# Nanobody changes at the surface of an ArsR regulatory protein

The nanobody covered a patch of the regulatory protein ArsR from Actinomycetes, running from an acidic helix end along a strand and into the following loop. Everything said here about binding, structures and outcomes alike, came from computation rather than measurement.

Target: MPEEVLAIINAIGNSARTEMLRHLSSRAMSTRELADAVGVEHSRILRHLAVLEDLDLVVADHPRGQRRGVGRVVLWTTNRKRVEELGRRWTDYATSRRPSSAAQD

Starting nanobody: QVQLVESGGGLVQAGGSLRLSCAASGSISSFAAVGWYRQAPGKQRDFLAVIFNTDITNYADSVKGRFTISRDNAKNTAYLQMNSLKVEDTAVYYCAAWRSGPDATDYWGQGTQVTVSS

Predicted starting complex, target first:
């Protein structure tokens, strides 16, 4: 199994992370808003966001070096292009399609 | 590596307008987000605006309604349209671009000076 296919399975094989991606596709949200929408404790949202961010599935409205500061609220959104790319790679693998060299890169 | 170069800064009277450009040496659409920041001497770098690759935008309260971020992927350029400029807007303006993922490298331009005179 290609590493990128395994990575998406590990990330989205969690119902909370999948619901987070769905909510974050409709609008940018703070971690507090997201915790309320998904019904998961705030500390767990932070851990889930770290997993999703490391896979480029979500993106913050600040780069990592600019997220600290008094009163700064970081907003998150789903990286739709990345979700679609990984979904395509998963589908191609599951249906035994041959990926193009551009798709592999 | 990707380079970002700001242009369009300069001296402008209060109430005036400027349009800043941020040209990328690579594909600007490869970034998850592009944003604008500014820094006055002796102050922290302030967030102004962000545009995501989904075209969702967000603005700092201090510039909402006066500044508009946009991008043109075909030209590999992001823009900051600044209207109703105030003396308080005097700063060095920086564009930034970033991806999510394990390569958390943030890309920054060298900055362009905006000076608003009364």
């Amino acid at each position: 199994m290609p590493e990128e296919v395994l990575a998406i399975i590990n990330a989205i094989g969690n119902s909370a992370r999948t619901e987070m991606l769905r909510h974050l596709s409709s609008r940018a949200m703070s971690t507090r808003e997201l915790a309320d929408a998904v019904g998961v404790e705030h500390s767990r949202i932070l851990r889930h966001l770290a997993v999703l961010e490391d896979l480029d599935l979500v993106v913050a409205d600040h780069p990592r070096g600019q997220r600290r500061g008094v009163g700064r609220v970081v907003l998150w959104t789903t990286n739709r292009k990345r979700v679609e790319e990984l979904g395509r790679r998963w589908t191609d693998y599951a249906t035994s399609r041959r990926p193009s060299s551009a798709a592999q890169d | 590596q990707v380079q970002l170069v700001e242009s369009g800064g300069g001296l402008v009277q209060a109430g005036g307008s400027l349009r800043l450009s941020c040209a990328a040496s690579g594909s600007i659409s490869s970034f998850a987000a592009v944003g604008w920041y500014r820094q006055a001497p002796g102050k922290q770098r302030d967030f102004l605006a962000v545009i995501f690759n989904t075209d969702i935008t967000n603005y700092a309260d201090s510039v909402k309604g006066r500044f508009t971020i946009s991008r043109d992927n075909a030209k590999n350029t992001a823009y900051l349209q600044m209207n109703s400029l105030k003396v308080e807007d005097t700063a060095v303006y920086y564009c930034a671009a970033w991806r999510s993922g394990p390569d958390a490298t943030d890309y920054w331009g060298q900055g362009t000076q905006v000076t608003v005179s009364s």

Numbering runs sequentially along each chain, without antibody conventions. Each trial was compared with the parent sequence, the best design up to that point, and changed residues always belong to the nanobody.

## The target strand and the flanks of CDR3

The first trial combined A32Y in CDR1 with W98I in CDR3. A32 had rested on target V59, while W98 hydrogen-bonded to the target's A60 backbone and lay against D61, H62 and P63. The pair was predicted to be severely damaging. No reliable binding arrangement emerged, and neither change could be blamed alone.

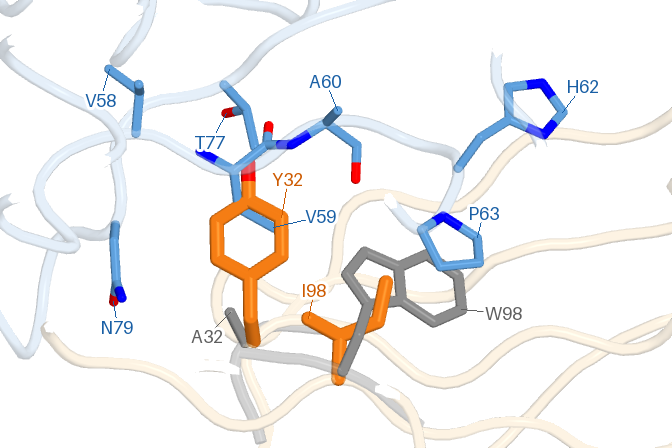
A32Y and W98I overlaid on the earlier pose near target V59, A60, H62 and P63, with old side chains gray, new ones orange and target residues blue. In every panel, a dashed line is a polar contact in that particular model; only those that persist from model to model count as bonds in the text.

Next came P102K and D106E in CDR3, where P102 had grazed target D54 and D106 had contacted target P63. The modelled interface improved, and both changes entered the parent sequence. K102 still only brushed D54, but E106 added a hydrogen bond to the target's G65 backbone. Its longer reach may have helped, though its share was not isolated.

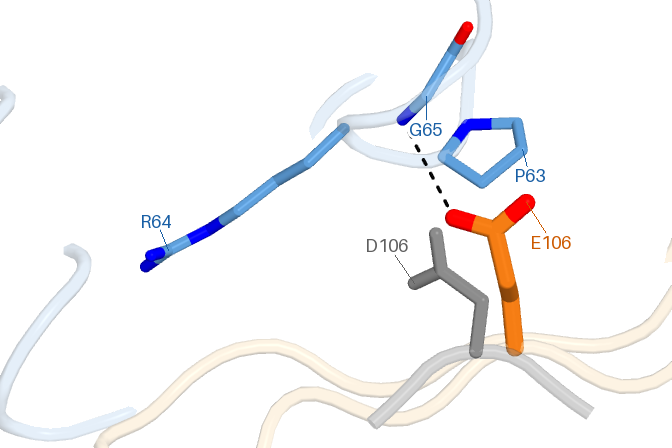
D106E beside target P63, R64 and G65.

F52L replaced a CDR2 ring that covered target V59, A60, D61 and T77. The change was predicted to be damaging. Leucine lost A60, and nanobody N53 lost its bond to target N79, suggesting that the broad ring suited this strand surface better.

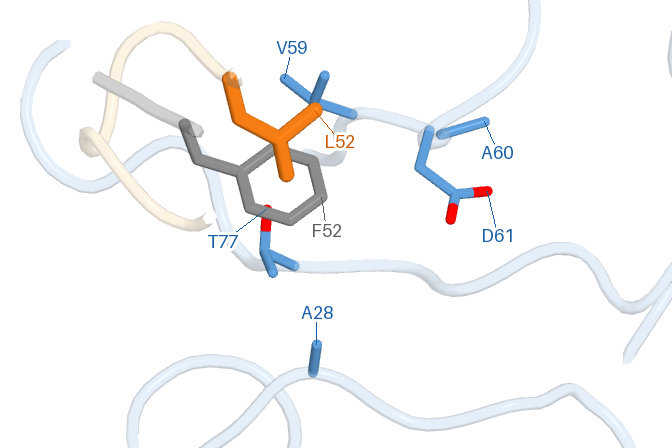
F52L against target V59, A60, D61 and T77.

## CDR2 and the acidic helix end

N58V in CDR2 was paired with G101N in CDR3. N58 had hydrogen-bonded to target D61, and G101 had shared a backbone hydrogen bond with target E53. The pair was predicted to be tolerated, without displacing the parent sequence. Both bonds disappeared, but V58 met target L75 and the N101 backbone bonded to target R64, perhaps in compensation.

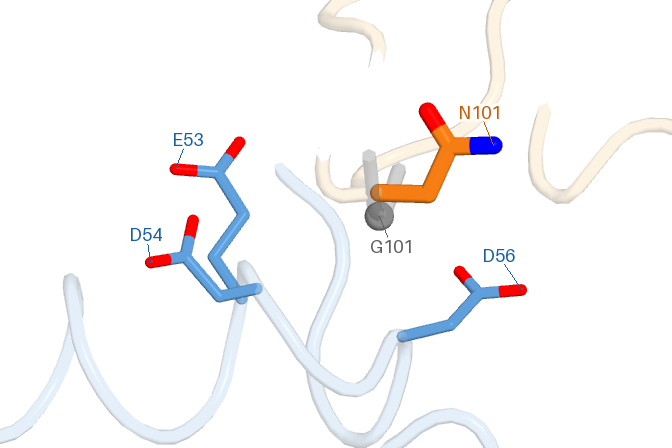
G101N near target E53, D54 and D56.

K102R exchanged the lysine at the edge of target D54 for another positive residue. The modelled interface was essentially unchanged, so lysine stayed. Arginine lay against D54 and formed a backbone hydrogen bond with it, additions that brought no evident benefit.

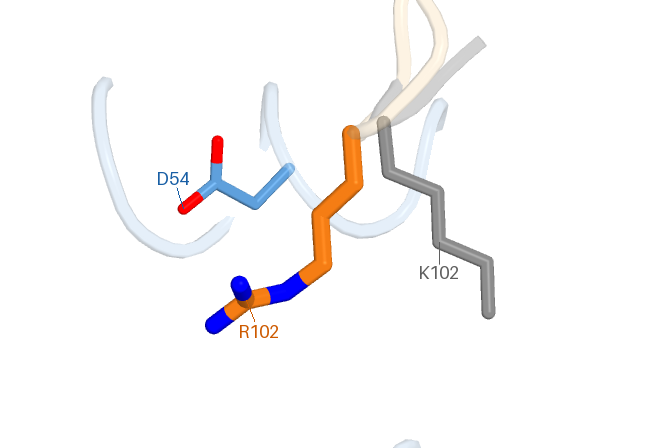
K102R next to target D54.

S100T and G101S altered neighboring CDR3 residues. S100 had contacted target E53 and hydrogen-bonded to target D56 and the V58 backbone, while G101 bonded to E53. The modelled interface deteriorated. T100 only skimmed D56, and the S101 backbone bonded to target R64 instead of E53. Extra bulk at either position may have shifted the turn.

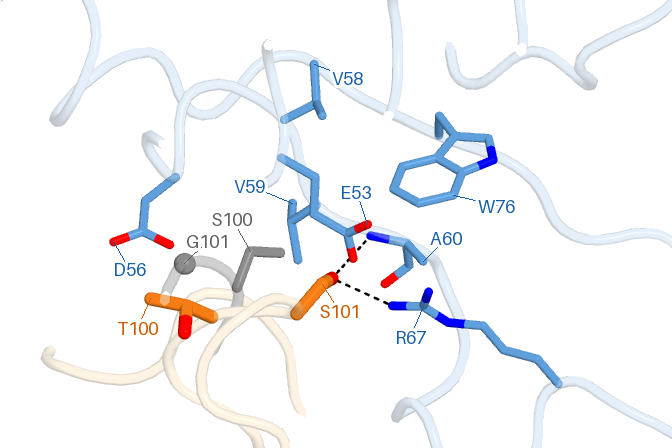
S100T and G101S near target E53, D56 and V58.

## The center of the patch and its borders

W98M and A104W were tried together, replacing the tryptophan on target A60 through P63 and a CDR3 alanine that scarcely reached target R64. A large deterioration of the modelled interface followed. W104 covered P63 and R64, but M98 lost A60 and D61, and framework Y37 lost its hydrogen bond to target H62. Removing the central ring was a plausible cause, though untested separately here.

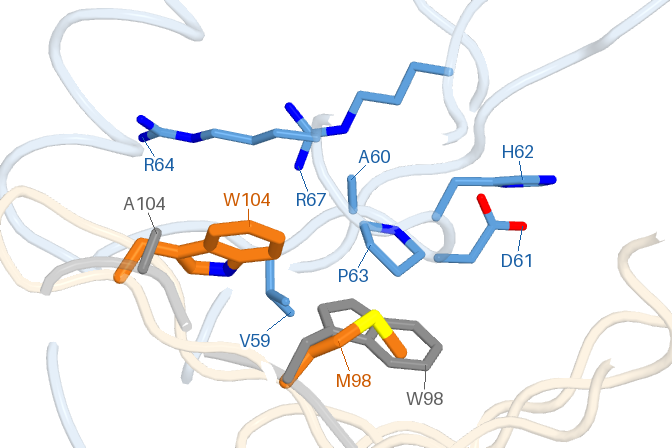
W98M and A104W around target A60, H62, P63 and R64.

A33V enlarged a CDR1 residue in faint contact with target V59 and A60. It was predicted to be strongly damaging. Valine pressed against V59, and nanobody Y37 again lost target H62. The branched side chain may have been too large for this space.

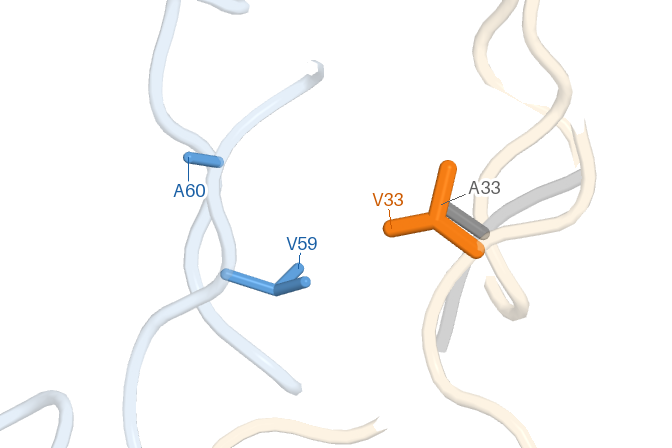
A33V facing target V59 and A60.

S100G removed the serine side chain from among target E53, D56 and V58. This was predicted to be advantageous, and it joined the parent sequence. Glycine retained only the backbone bond to D56, so the contacts did not explain the gain. Its flexibility may have let the turn settle more comfortably.

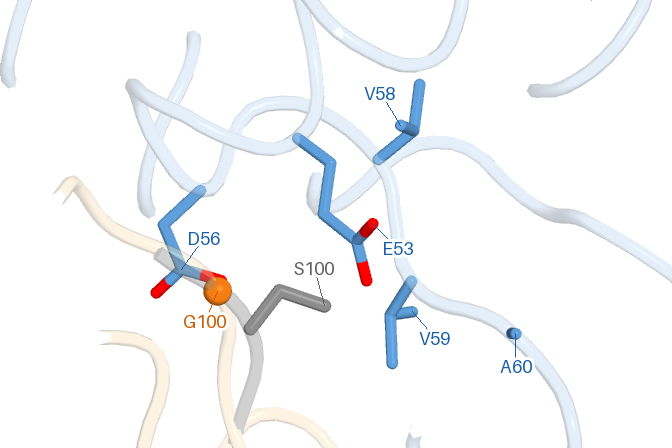
S100G beside target E53, D56 and V58.

A104T replaced an alanine that now rested on target R64. The modelled interface deteriorated. Threonine kept that contact, but nanobody Y37 lost target H62 and P63, and nanobody N53 lost its bond to target N79. Branching near the backbone may have nudged the whole pose.

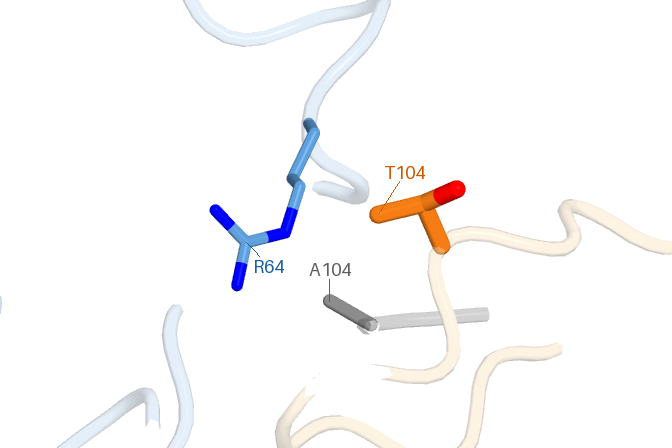
A104T next to target R64.

W98F substituted a smaller aromatic ring for the tryptophan spanning target A60 through P63. The prediction was for severe damage, with no dependable pose found. Aromatic character alone seemed insufficient: phenylalanine lacks both the indole's breadth and the NH that can bond to the A60 backbone.

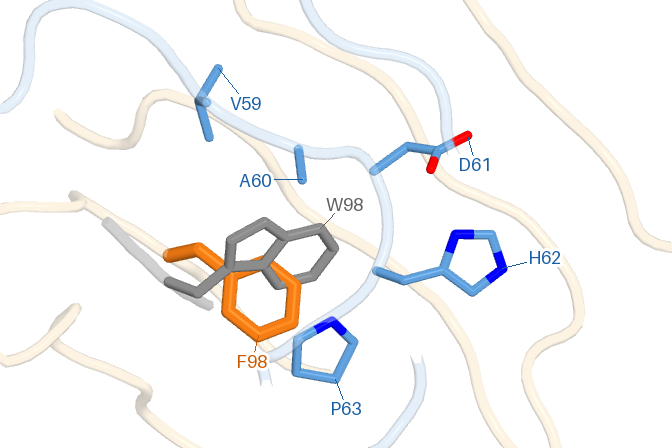
W98F near target A60, D61, H62 and P63.

## The basic edge and the CDR3 turn

N53R changed the CDR2 residue that hydrogen-bonded to target N79. The modelled interface deteriorated sharply. Arginine still bonded to N79, but nanobody Y37 lost its bond to target H62. A long, positive side chain probably fitted poorly near the target's R80 and K81.

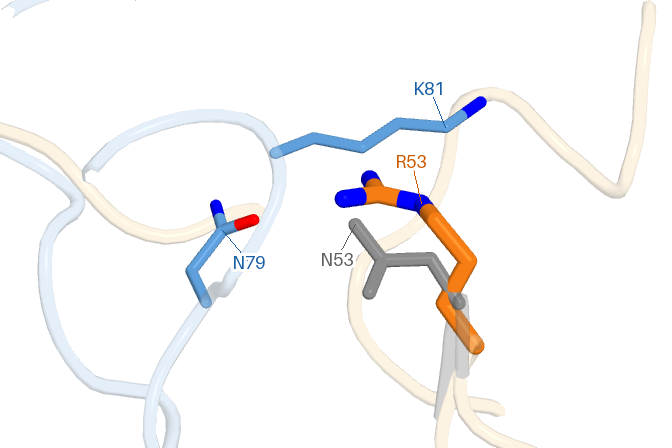
N53R beside target N79 and K81.

G101N returned alone, now beside G100, replacing the glycine whose backbone bonded to target E53. Here it was predicted to be damaging. The E53 bond survived, but nanobody K102 lost a backbone bond it had acquired with target D54. Since G101N had been tolerated alongside N58V and S100, its effect appeared to depend on context.

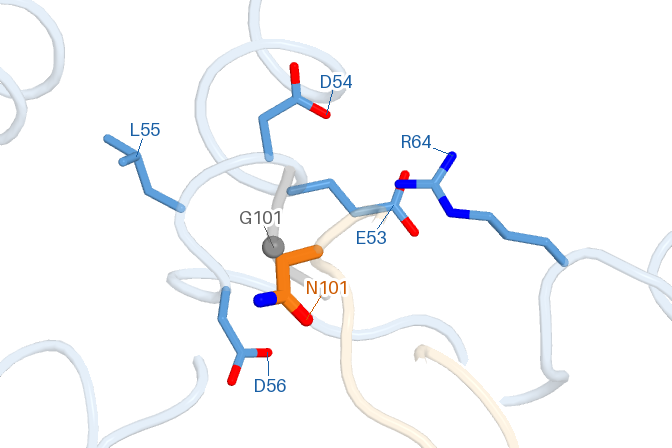
G101N near target E53, D54, D56 and R64.

A104Y placed a ring where alanine touched target R64. The modelled interface improved, and tyrosine was carried into the parent sequence. Y104 lay against R64 and hydrogen-bonded to its backbone, while framework W108 gained contact with target P63. Unlike threonine, tyrosine probably had the reach to do both jobs at R64.

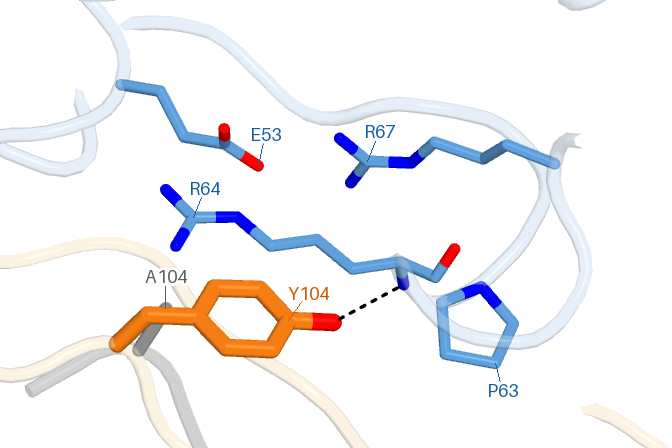
A104Y among target E53, P63, R64 and R67.

## Contacts across CDR2 and CDR3

N53D was combined with N58L. N53 had hydrogen-bonded to target N79 and, through its backbone, K81, whereas N58 by now only grazed target D61 and L75. Together they were predicted to be damaging. L58 sat more closely on D61 and L75, but D53 lost both bonds. That loss may have mattered more than complementary charge, although the changes were not separated.

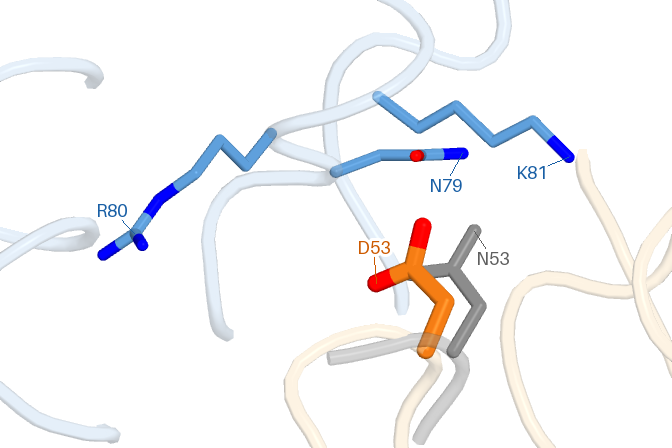
N53D near target N79, R80 and K81.

W98E put an acid in place of the tryptophan over target A60 through P63. The modelled interface deteriorated greatly. Glutamate kept P63 and formed a salt bridge with target R67, but lay near the like charge of target E53 and lost the A60 bond. As with phenylalanine, the indole's shape and hydrogen bond seemed hard to replace.

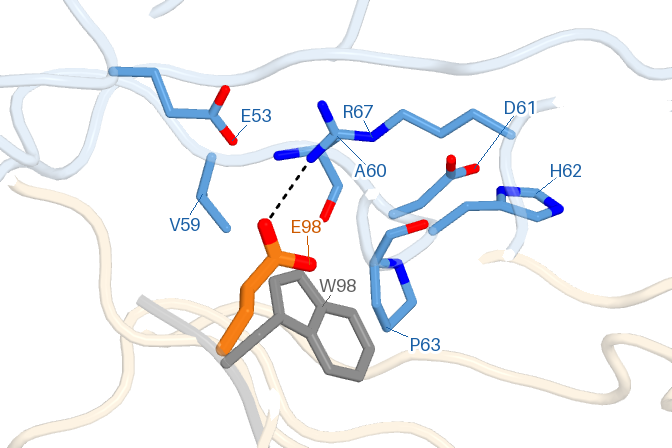
E98 from the W98E change among target E53, A60, P63 and R67.

G100V added a branched side chain where the backbone bonded to target D56. It was predicted to be damaging. Valine contacted target E53 and D56 but lost that bond, and nanobody Y37, N53 and W98 lost their bonds to target H62, N79 and A60, respectively. Bulk in this turn apparently disturbed distant contacts.

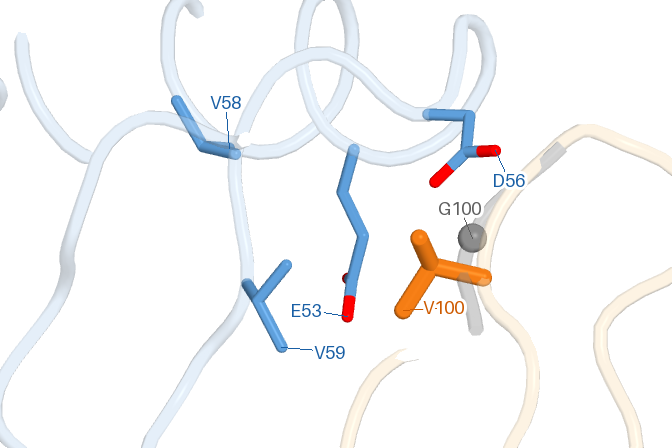
G100V beside target E53, D56 and V58.

## The whole interface

The best design carried S100G, P102K, A104Y and D106E. Its modelled interface was confidently predicted and greatly improved over the start.

Final nanobody: QVQLVESGGGLVQAGGSLRLSCAASGSISSFAAVGWYRQAPGKQRDFLAVIFNTDITNYADSVKGRFTISRDNAKNTAYLQMNSLKVEDTAVYYCAAWRGGKDYTEYWGQGTQVTVSS

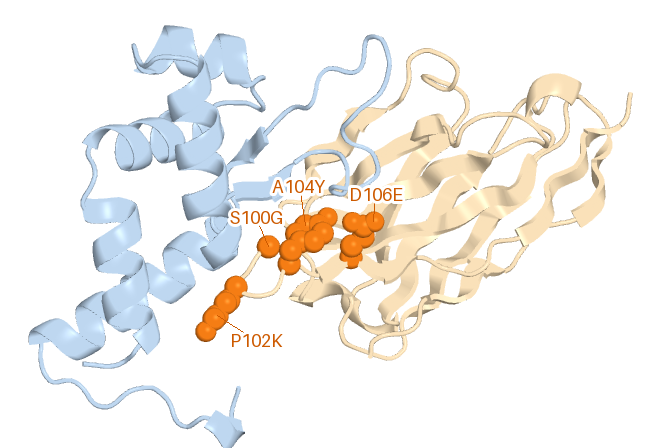
The final complex, with the target pale blue, the nanobody pale orange and side chains that differ from the start as orange spheres.

The predictions favored aromatic cover over target V59 through P63, supplied by nanobody F52 and especially W98. Every variant lacking W98 fared much worse. They also favored preserving the bond from nanobody Y37 to target H62, whose loss repeatedly accompanied deterioration.

At the target's acidic E53, D54 and D56, the preferred solution was backbone hydrogen bonding from nanobody G100, G101 and K102, with arginine comparable at 102. Target P63 and R64 suited the longer reach of nanobody Y104 and possibly E106, while target N79 and K81 suited neutral N53.

The models argued against valine at nanobody position 33, β-branched residues at 100 or 104, leucine at 52 and arginine at 53. Extra contact or an opposite charge was not enough when the established hydrogen bonds were lost.